Substitutions in a minibinder against globin-5-like isoform X1

The target is globin-5-like isoform X1 from Petromyzontidae.

Target sequence: MVTAAPSWERERERRRRRASLSSSAAATMSIQDSGQVSDFSSDEKAAIRTIWKNVYEKYEDAGVAILSRLFVSHPGVKEFFPKFRELRTTESMRKSPALRWHGERIINAINDAVEELDVPAMQRLRLRQLSQRHATEFNVEPQFFKEISLIILAYLEETSGKDFTVDVKASWAKFLSLICIELKFAY

Starting binder sequence: SLQEIADQLKEFLRKSDGSEEAKALIRKYTNIFLQILKDEIKNPDTSKEDKEEYREIQVQARDIFKQL

Backbone model:
Amino acid sequence: MVTAAPSWERERERRRRRASLSSSAAATMSIQDSGQVSDFSSDEKAAIRTIWKNVYEKYEDAGVAILSRLFVSHPGVKEFFPKFRELRTTESMRKSPALRWHGERIINAINDAVEELDVPAMQRLRLRQLSQRHATEFNVEPQFFKEISLIILAYLEETSGKDFTVDVKASWAKFLSLICIELKFAY
Amino acid sequence: SLQEIADQLKEFLRKSDGSEEAKALIRKYTNIFLQILKDEIKNPDTSKEDKEEYREIQVQARDIFKQL
């Protein structure tokens, strides 16, 4: 269903309307996984695109690094990925073709969302389609969308160095918050 | 809504710098959008009124290709 099955979308949206913003020092590090995210300004889109271009040029390495860190930090997530259960070390994860393929799928999903920054209605529709698949086919617990987003944010900061200014980090945190919110839509 | 996506694709085209990179993105997402419209028109649960609207939106989407 291309329009994201209007009735189930409307019902899930009603469940998700609670605003969750809380201002404090934690706001500089936080990823939202509920509520709404405002539209992206030209400056925010530029910040997202500039950082992402360099990461996507090495997308295979990025995907492996992010997934490896997720599985080390949150071993329970591997329960949803039976073919990764035997990968117990970072080295074995780095060498696994199956893990590399899954990492690429994650990176390409983010890349699609970056490419769609100027077509937000399309971006939302496709993220909600992805949400539906995760809720029905993959059975991944929705709390892990926030955990992987925090890992991605840290990865971007580590690999971008001085280019990852406070404003750039805020733009990326906002963008990853959008992805988290939309990925939890079908749950 | 599907009309909203069409409006945003047309705006993306209008604001484009004409680069081959921008044209490739517009072509990619217009193709995806056309497939979404095709699937919705074929869906037996889609109302007759919505199917008529989607066919009109298909014309708008195909016109984007003519401008590339």
């Amino acid at each position: 269903m291309v329009t994201a099955a209007p009735s189930w979308e409307r019902e899930r949206e009603r469940r998700r309307r609670r605003a969750s913003l809380s201002s404090s020092a934690a706001a500089t590090m936080s990823i939202q996984d509920s509520g709404q995210v405002s539209d992206f300004s030209s400056d925010e889109k530029a910040a997202i695109r500039t950082i992402w271009k360099n990461v996507y040029e090495k997308y295979e390495d990025a995907g492996v690094a992010i997934l490896s860190r997720l599985f080390v930090s949150h071993p329970g997530v591997k329960e949803f990925f039976p073919k990764f259960r035997e990968l117990r070390t970072t080295e074995s994860m780095r060498k696994s073709p199956a893990l590399r393929w899954h990492g690429e799928r994650i990176i390409n999903a983010i890349n699609d969302a970056v490419e769609e920054l100027d077509v937000p209605a399309m971006q939302r529709l496709r993220l909600r389609q992805l949400s539906q698949r995760h809720a029905t086919e993959f059975n991944v617990e929705p709390q892990f969308f926030k955990e992987i987003s925090l890992i991605i944010l840290a990865y971007l900061e580590e690999t971008s160095g001085k280019d990852f200014t406070v404003d750039v980090k805020a733009s990326w945190a906002k963008f990853l918050s959008l992805i988290c919110i939309e990925l939890k839509f079908a749950y | 809504s599907l009309q909203e996506i069409a409006d945003q694709l047309k705006e993306f085209l209008r604001k484009s710098d004409g680069s081959e990179e921008a044209k490739a993105l517009i072509r990619k997402y217009t193709n995806i959008f056309l497939q979404i419209l095709k699937d919705e028109i074929k869906n037996p649960d889609t109302s007759k009124e919505d199917k008529e609207e989607y066919r009109e939106i298909q014309v708008q989407a195909r016109d984007i290709f003519k401008q590339l």

Every rise, fall or lack of change in affinity described here, like every structure, is computed rather than measured.

1. We begin with F12G, in the binder's first helix, where the phenylalanine rests against the target's loop residues D118 and V119. Predicted affinity falls sharply, and the variant cannot be placed reliably on the target. Glycine removes the side chain and tends to loosen a helix, and either effect could be responsible. The starting design remains the incumbent, our best so far.

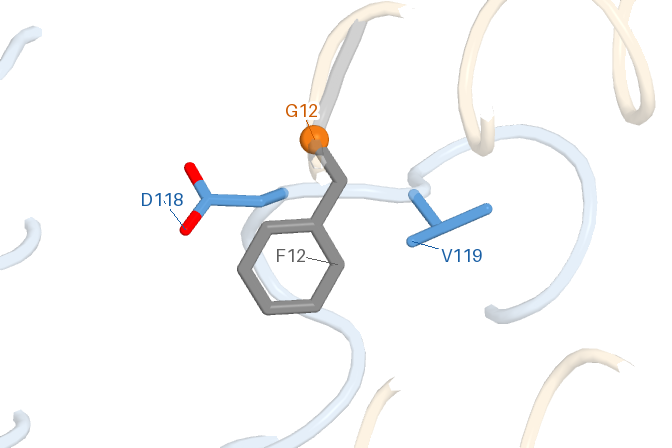
F12G laid onto the earlier design's pose near target D118 and V119, with the old side chain gray, the new residue orange and target residues blue. Throughout, dashed lines are the polar contacts of just the one model drawn; a bond that most other predictions lack is treated as absent in the text.

2. F12L replaces the same ring, lying against target D118 and V119, with leucine. Predicted affinity rises, and this variant becomes the incumbent. The binder shifts its pose, and the leucine only grazes those loop residues. Perhaps a smaller hydrophobic side chain that suits a helix lets the rest of the interface settle more comfortably.

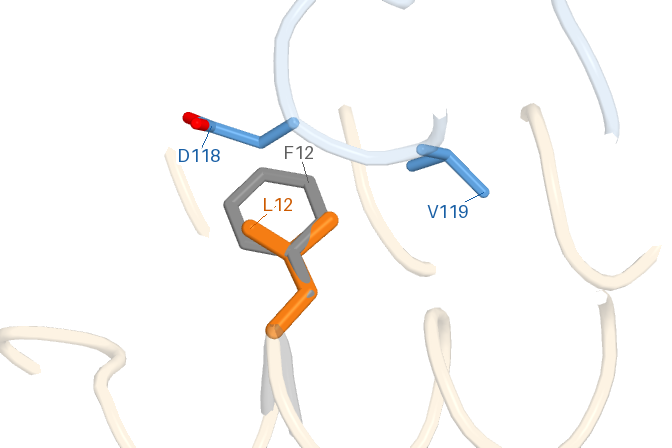
F12L beside target D118 and V119, with the old binder laid onto the new pose.

3. K42A/D45A removes charges from the binder's second helix and the loop after it, where neither residue has a lasting contact with the target. The result is a rise in predicted affinity, so both substitutions are carried forward. The alanines make no steady contact either. The interface therefore does not explain the gain, and we cannot credit either substitution alone.

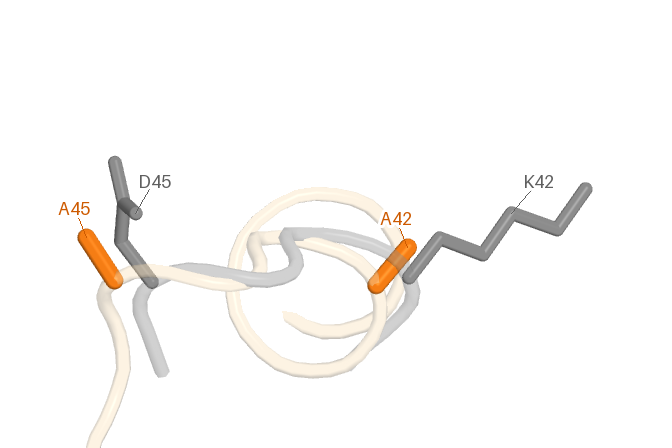
K42A/D45A, with no target residue near enough to be drawn.

4. Next is F33I, in the second helix, where the phenylalanine leans on target M122. Here predicted affinity falls below the incumbent's. Isoleucine scarcely reaches M122. Binder Y29 gains a hydrogen bond to target E116, but binder E4, Y29 and I32 lose their packing against target A121, E115 and R126, respectively. The shorter, branched side chain probably fills this space less well, with effects that spread across the interface.

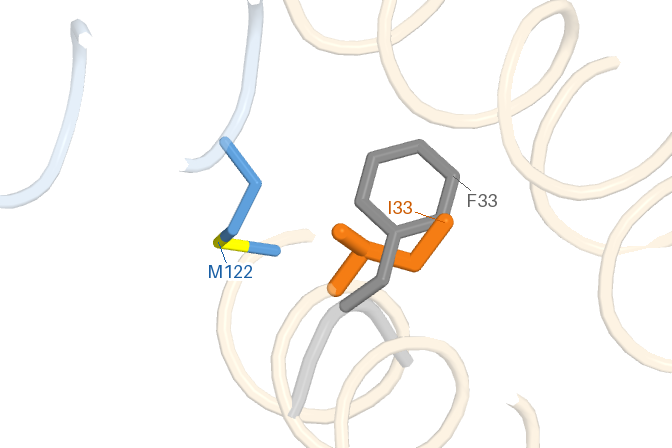
F33I beside target M122, with the old binder laid onto the new pose.

5. L25K puts a positive charge in the second helix, where leucine lies against target E115. Predicted affinity falls. The lysine finds no steady partner, despite the nearby acid. Binder Y29 moves its hydrogen bond to the backbone of E115 and now touches target V119, while binder Q8 loses its packing with V119. It seems that a useful nonpolar contact has been given up with no salt bridge in return.

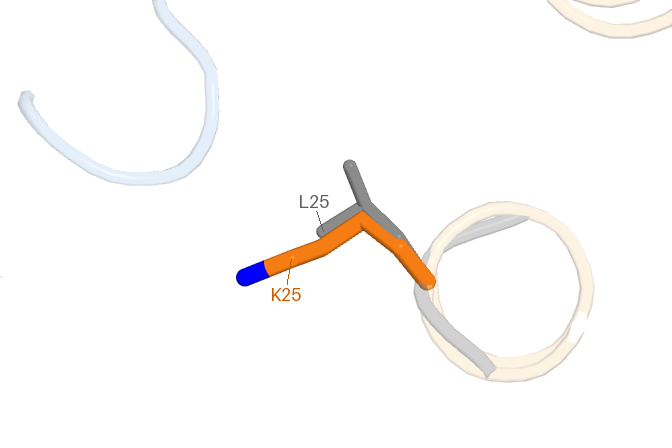
L25K, with the old binder laid onto the new pose and no target residue close enough to show.

6. Q8V/L12F changes two positions in the first helix. Binder Q8 fits against target V119, P120 and A121 and hydrogen-bonds to the A121 backbone, while binder L12 brushes target D118 and V119. Predicted affinity falls steeply, and no dependable pose emerges. Valine's side chain cannot make that hydrogen bond, and phenylalanine reverses an earlier gain, so both may contribute, but this variant cannot separate them.

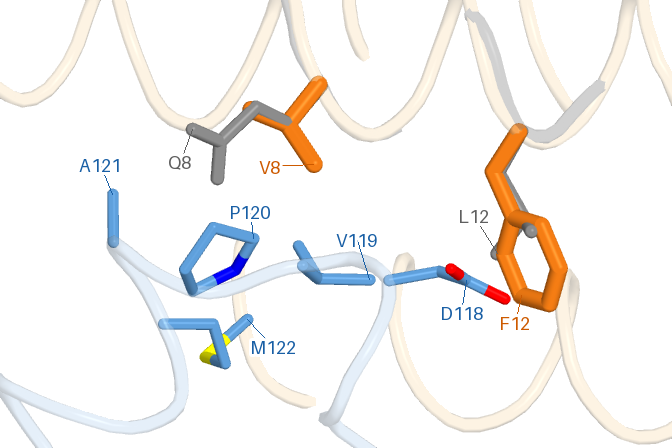
Q8V/L12F laid onto the earlier design's pose, with target residues D118 through M122.

7. Now consider Y29L, in the second helix. The tyrosine hydrogen-bonds to target E115 and lies against E115, E116 and M122. We see a large rise in predicted affinity, and Y29L joins the incumbent. Leucine keeps only the M122 contact. Binder L12 settles against target D118 and binder I36 reaches M122, while binder F33 eases away from it. A compact hydrophobic side chain plausibly suits the methionine well enough to outweigh an exposed hydrogen bond, for which water competes.

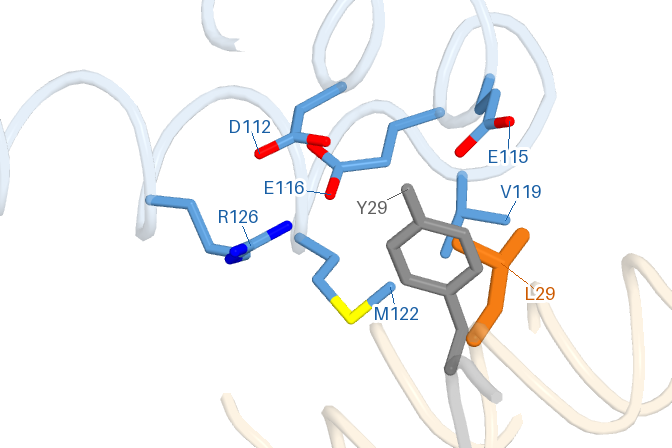
Y29L among target D112, E115, E116, V119, M122 and R126.

8. L2R/L12V alters the first helix, where L2 just brushes target L125 and L12 rests on target D118. Predicted affinity is about unchanged, and the incumbent stays. The arginine lies more fully against L125 and the valine keeps the D118 contact, while binder I36 loses target M122. Position 12 appears to accept another modest hydrophobic residue, although opposing effects of the two substitutions could be cancelling.

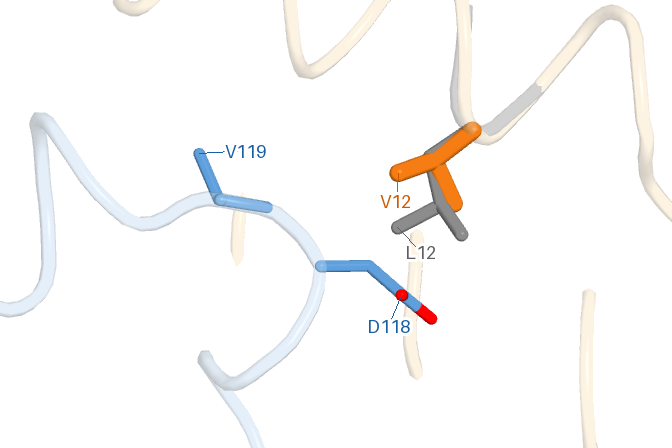
The L12V substitution beside target D118 and V119.

9. F33R takes us back to the second helix, where the incumbent's phenylalanine makes only glancing contact with target M122. Predicted affinity falls a long way. Arginine also grazes M122, but binder L29 and I36 both lose their packing with it. Taken with F33I, this suggests that the ring supports the hydrophobic surface around it, or the binder's fold, in a way that neither isoleucine nor a charged side chain reproduces.

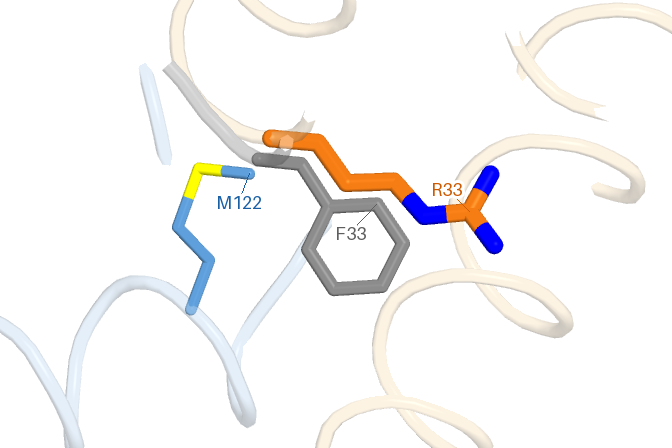
F33R next to target M122.

10. I32T puts a smaller, more polar residue in the second helix, where isoleucine touches target M122 and R126. Predicted affinity holds roughly level, and the substitution is not kept. Threonine preserves both contacts, while binder K28 and L29 gain packing with target E115 and E116, respectively. The full hydrophobic bulk of isoleucine seems unnecessary here, perhaps because this position borders charged target residues.

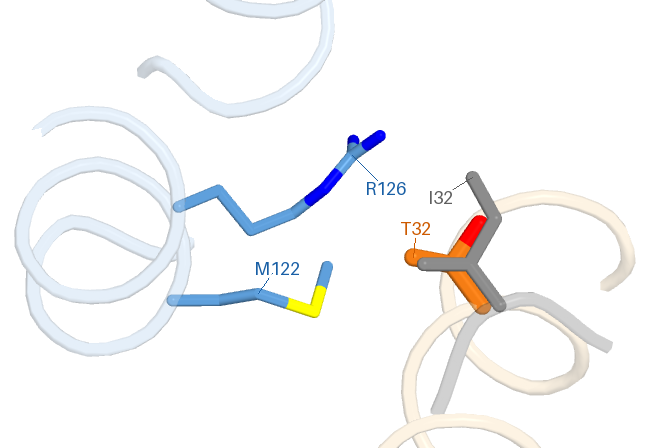
I32T with target M122 and R126.

11. I32R/A42K replaces that same isoleucine, against target M122 and R126, and restores lysine farther along the helix, where A42 has no steady target contact. There is little change in predicted affinity, so the incumbent stands. Binder R32 keeps the old contacts and forms salt bridges with target D112, E115 and E116, but sits near the like charge of R126. Binder K42 finds no partner. Target M122 gains binder F33 and loses binder L29 and I36, with L29 turning to target E115. These gains and losses may balance.

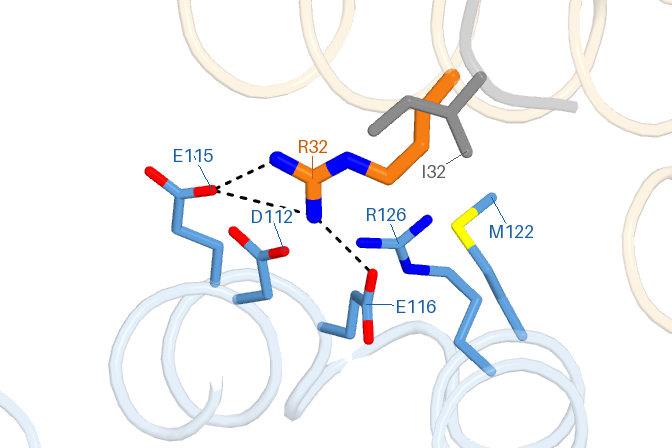
The I32R substitution among target D112, E115, E116, M122 and R126.

12. E4M/I5W changes neighbours in the first helix. Both original residues touch target A121, and I5 also meets target M122. Predicted affinity falls heavily, and the model gives no trustworthy placement for the binder. Tryptophan may be too bulky for this close approach to the target helix, but the replacement of the glutamate could matter too.

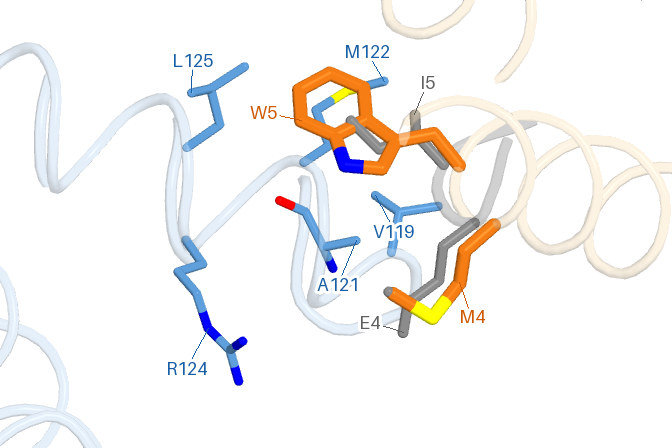
E4M/I5W with target V119, A121, M122, R124 and L125.

13. A42S/E53D makes conservative substitutions in the second and third helices, at positions without persistent target contacts. Predicted affinity stays about where it was, and neither is carried forward. The serine and aspartate do not engage the target either, consistent with mild changes away from the interface being tolerated.

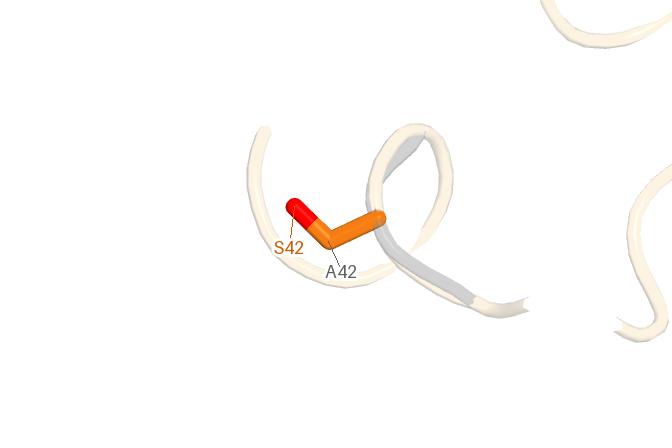
The A42S substitution, with the old binder laid onto the new pose and no target residue within drawing range.

14. Now I32R comes alone, replacing the isoleucine that lies against target M122 and R126. Predicted affinity is much the same as the incumbent's, which stays in place. The salt bridges to target D112, E115 and E116 return, as does the rearrangement around M122. So A42K was probably not hiding a benefit. Repulsion from target R126, altered packing and the cost of stripping water from charges may offset the new attractions.

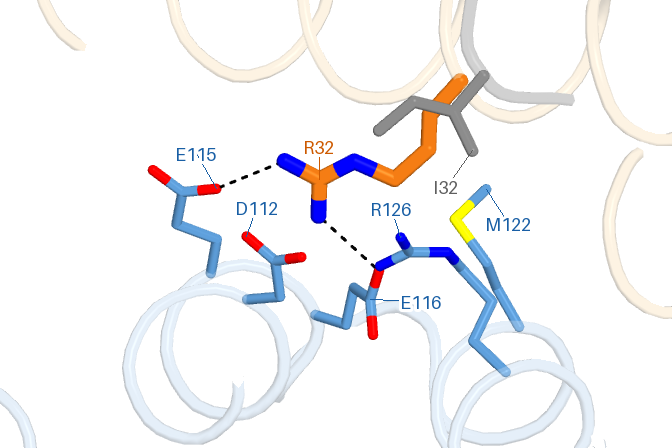
I32R alone, with target D112, E115, E116, M122 and R126.

15. I5A shortens the first-helix side chain that meets target A121 and M122. This time predicted affinity falls. Alanine still touches both, although binder I36 loses M122. That loss also occurs in neutral variants, so the likelier explanation is that a methyl group buries less hydrophobic surface than isoleucine does.

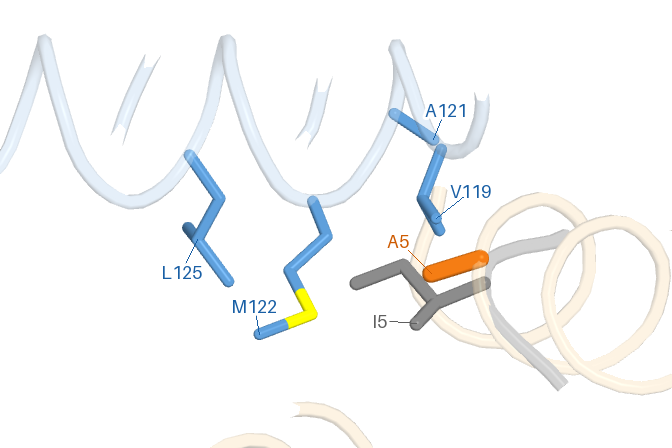
I5A beside target V119, A121, M122 and L125.

16. One helical turn along, L9M replaces the leucine resting on target V119. The variant leaves predicted affinity essentially level and is not retained. Methionine keeps the V119 contact, while target M122 exchanges binder L29 and I36 for binder F33. A flexible hydrophobic side chain of similar size apparently does the same job.

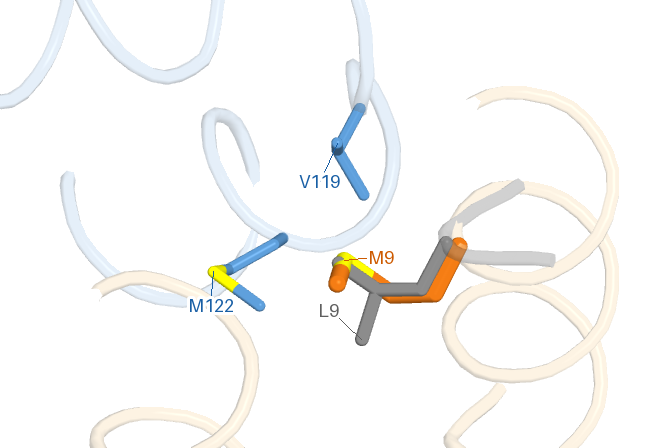
L9M near target V119 and M122.

17. Q8V, on its own, replaces the first-helix glutamine that lies along target V119, P120 and A121 and hydrogen-bonds to the A121 backbone. The fall in predicted affinity is large. Valine retains only the V119 contact. Glutamine probably supplies both the reach and the polar tip needed where the target's loop enters a helix. This substitution could therefore account for much of the loss with Q8V/L12F, although the background differs.

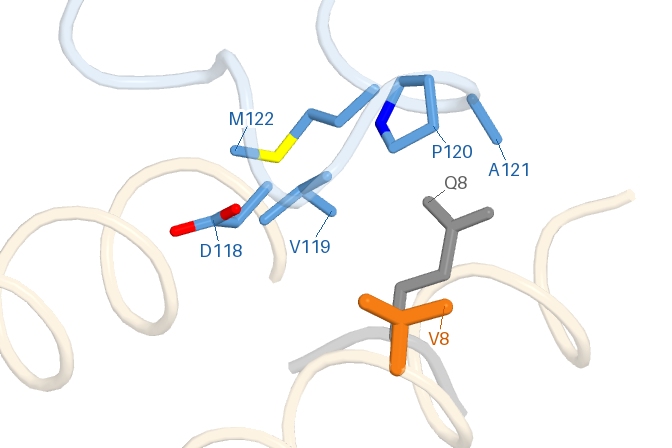
Q8V with target D118, V119, P120, A121 and M122.

18. Q3R/E49A adds a positive charge to the first helix and removes a negative one from the third, where neither original residue steadily contacts the target. Predicted affinity shows no appreciable change, and the incumbent remains. The new residues also lack lasting contacts, suggesting that a more positive charge at these positions offers little.

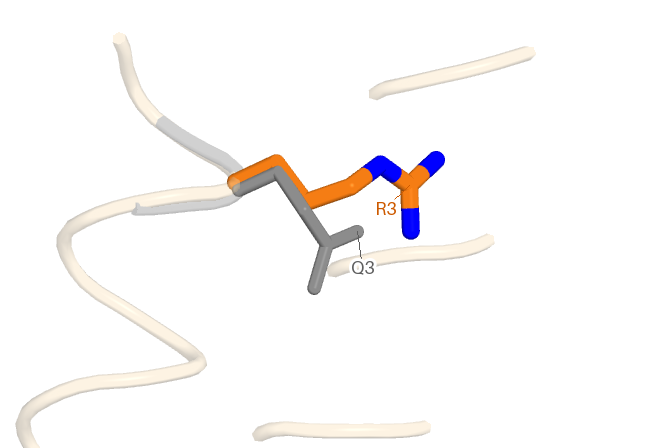
The Q3R substitution, with no target residue close enough to appear.

The best design overall is the incumbent from variant 7, carrying F12L/Y29L/K42A/D45A. Its predicted affinity is far above that of the start, and its interface is modelled with confidence.

Final binder sequence: SLQEIADQLKELLRKSDGSEEAKALIRKLTNIFLQILKDEIANPATSKEDKEEYREIQVQARDIFKQL

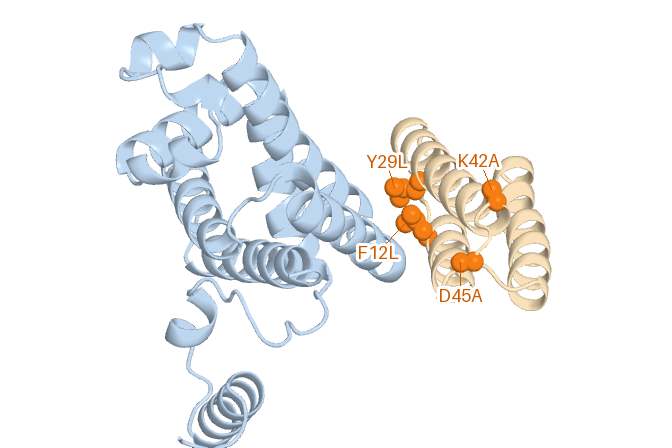
The whole final complex, with the target pale blue, the binder pale orange and the side chains of F12L/Y29L/K42A/D45A as orange spheres.

So what does this target want? The predictions favor a mostly hydrophobic face, built from two binder helices, covering target V119, A121, M122 and L125. On the binder's first helix, they favor glutamine at position 8 to reach the target's A121 backbone, with E4 and a substantial aliphatic residue such as I5 alongside. Position 9 takes leucine or methionine against target V119. Position 12 suits a moderate hydrophobic residue, such as leucine, beside target D118.

On the binder's second helix, the predictions favor leucine at 25 against target E115, which also forms a salt bridge with binder K28, and leucine at 29 against target M122. Binder I32 and I36 cover target M122 and R126, with I36 also reaching target L125. Phenylalanine is preferred at 33 despite its light contact, whereas 32 accepts threonine or arginine without gain. The alanine pair at 42 and 45 is favored for reasons the contacts do not reveal.

The predictions argue against valine at 8, glycine or phenylalanine at 12, alanine at 5, the E4M/I5W pair, lysine at 25, tyrosine at 29, and isoleucine or arginine at 33. Although the target has acidic residues beside this site, the modelled affinity gains more from well-fitted hydrophobic side chains than from added salt bridges.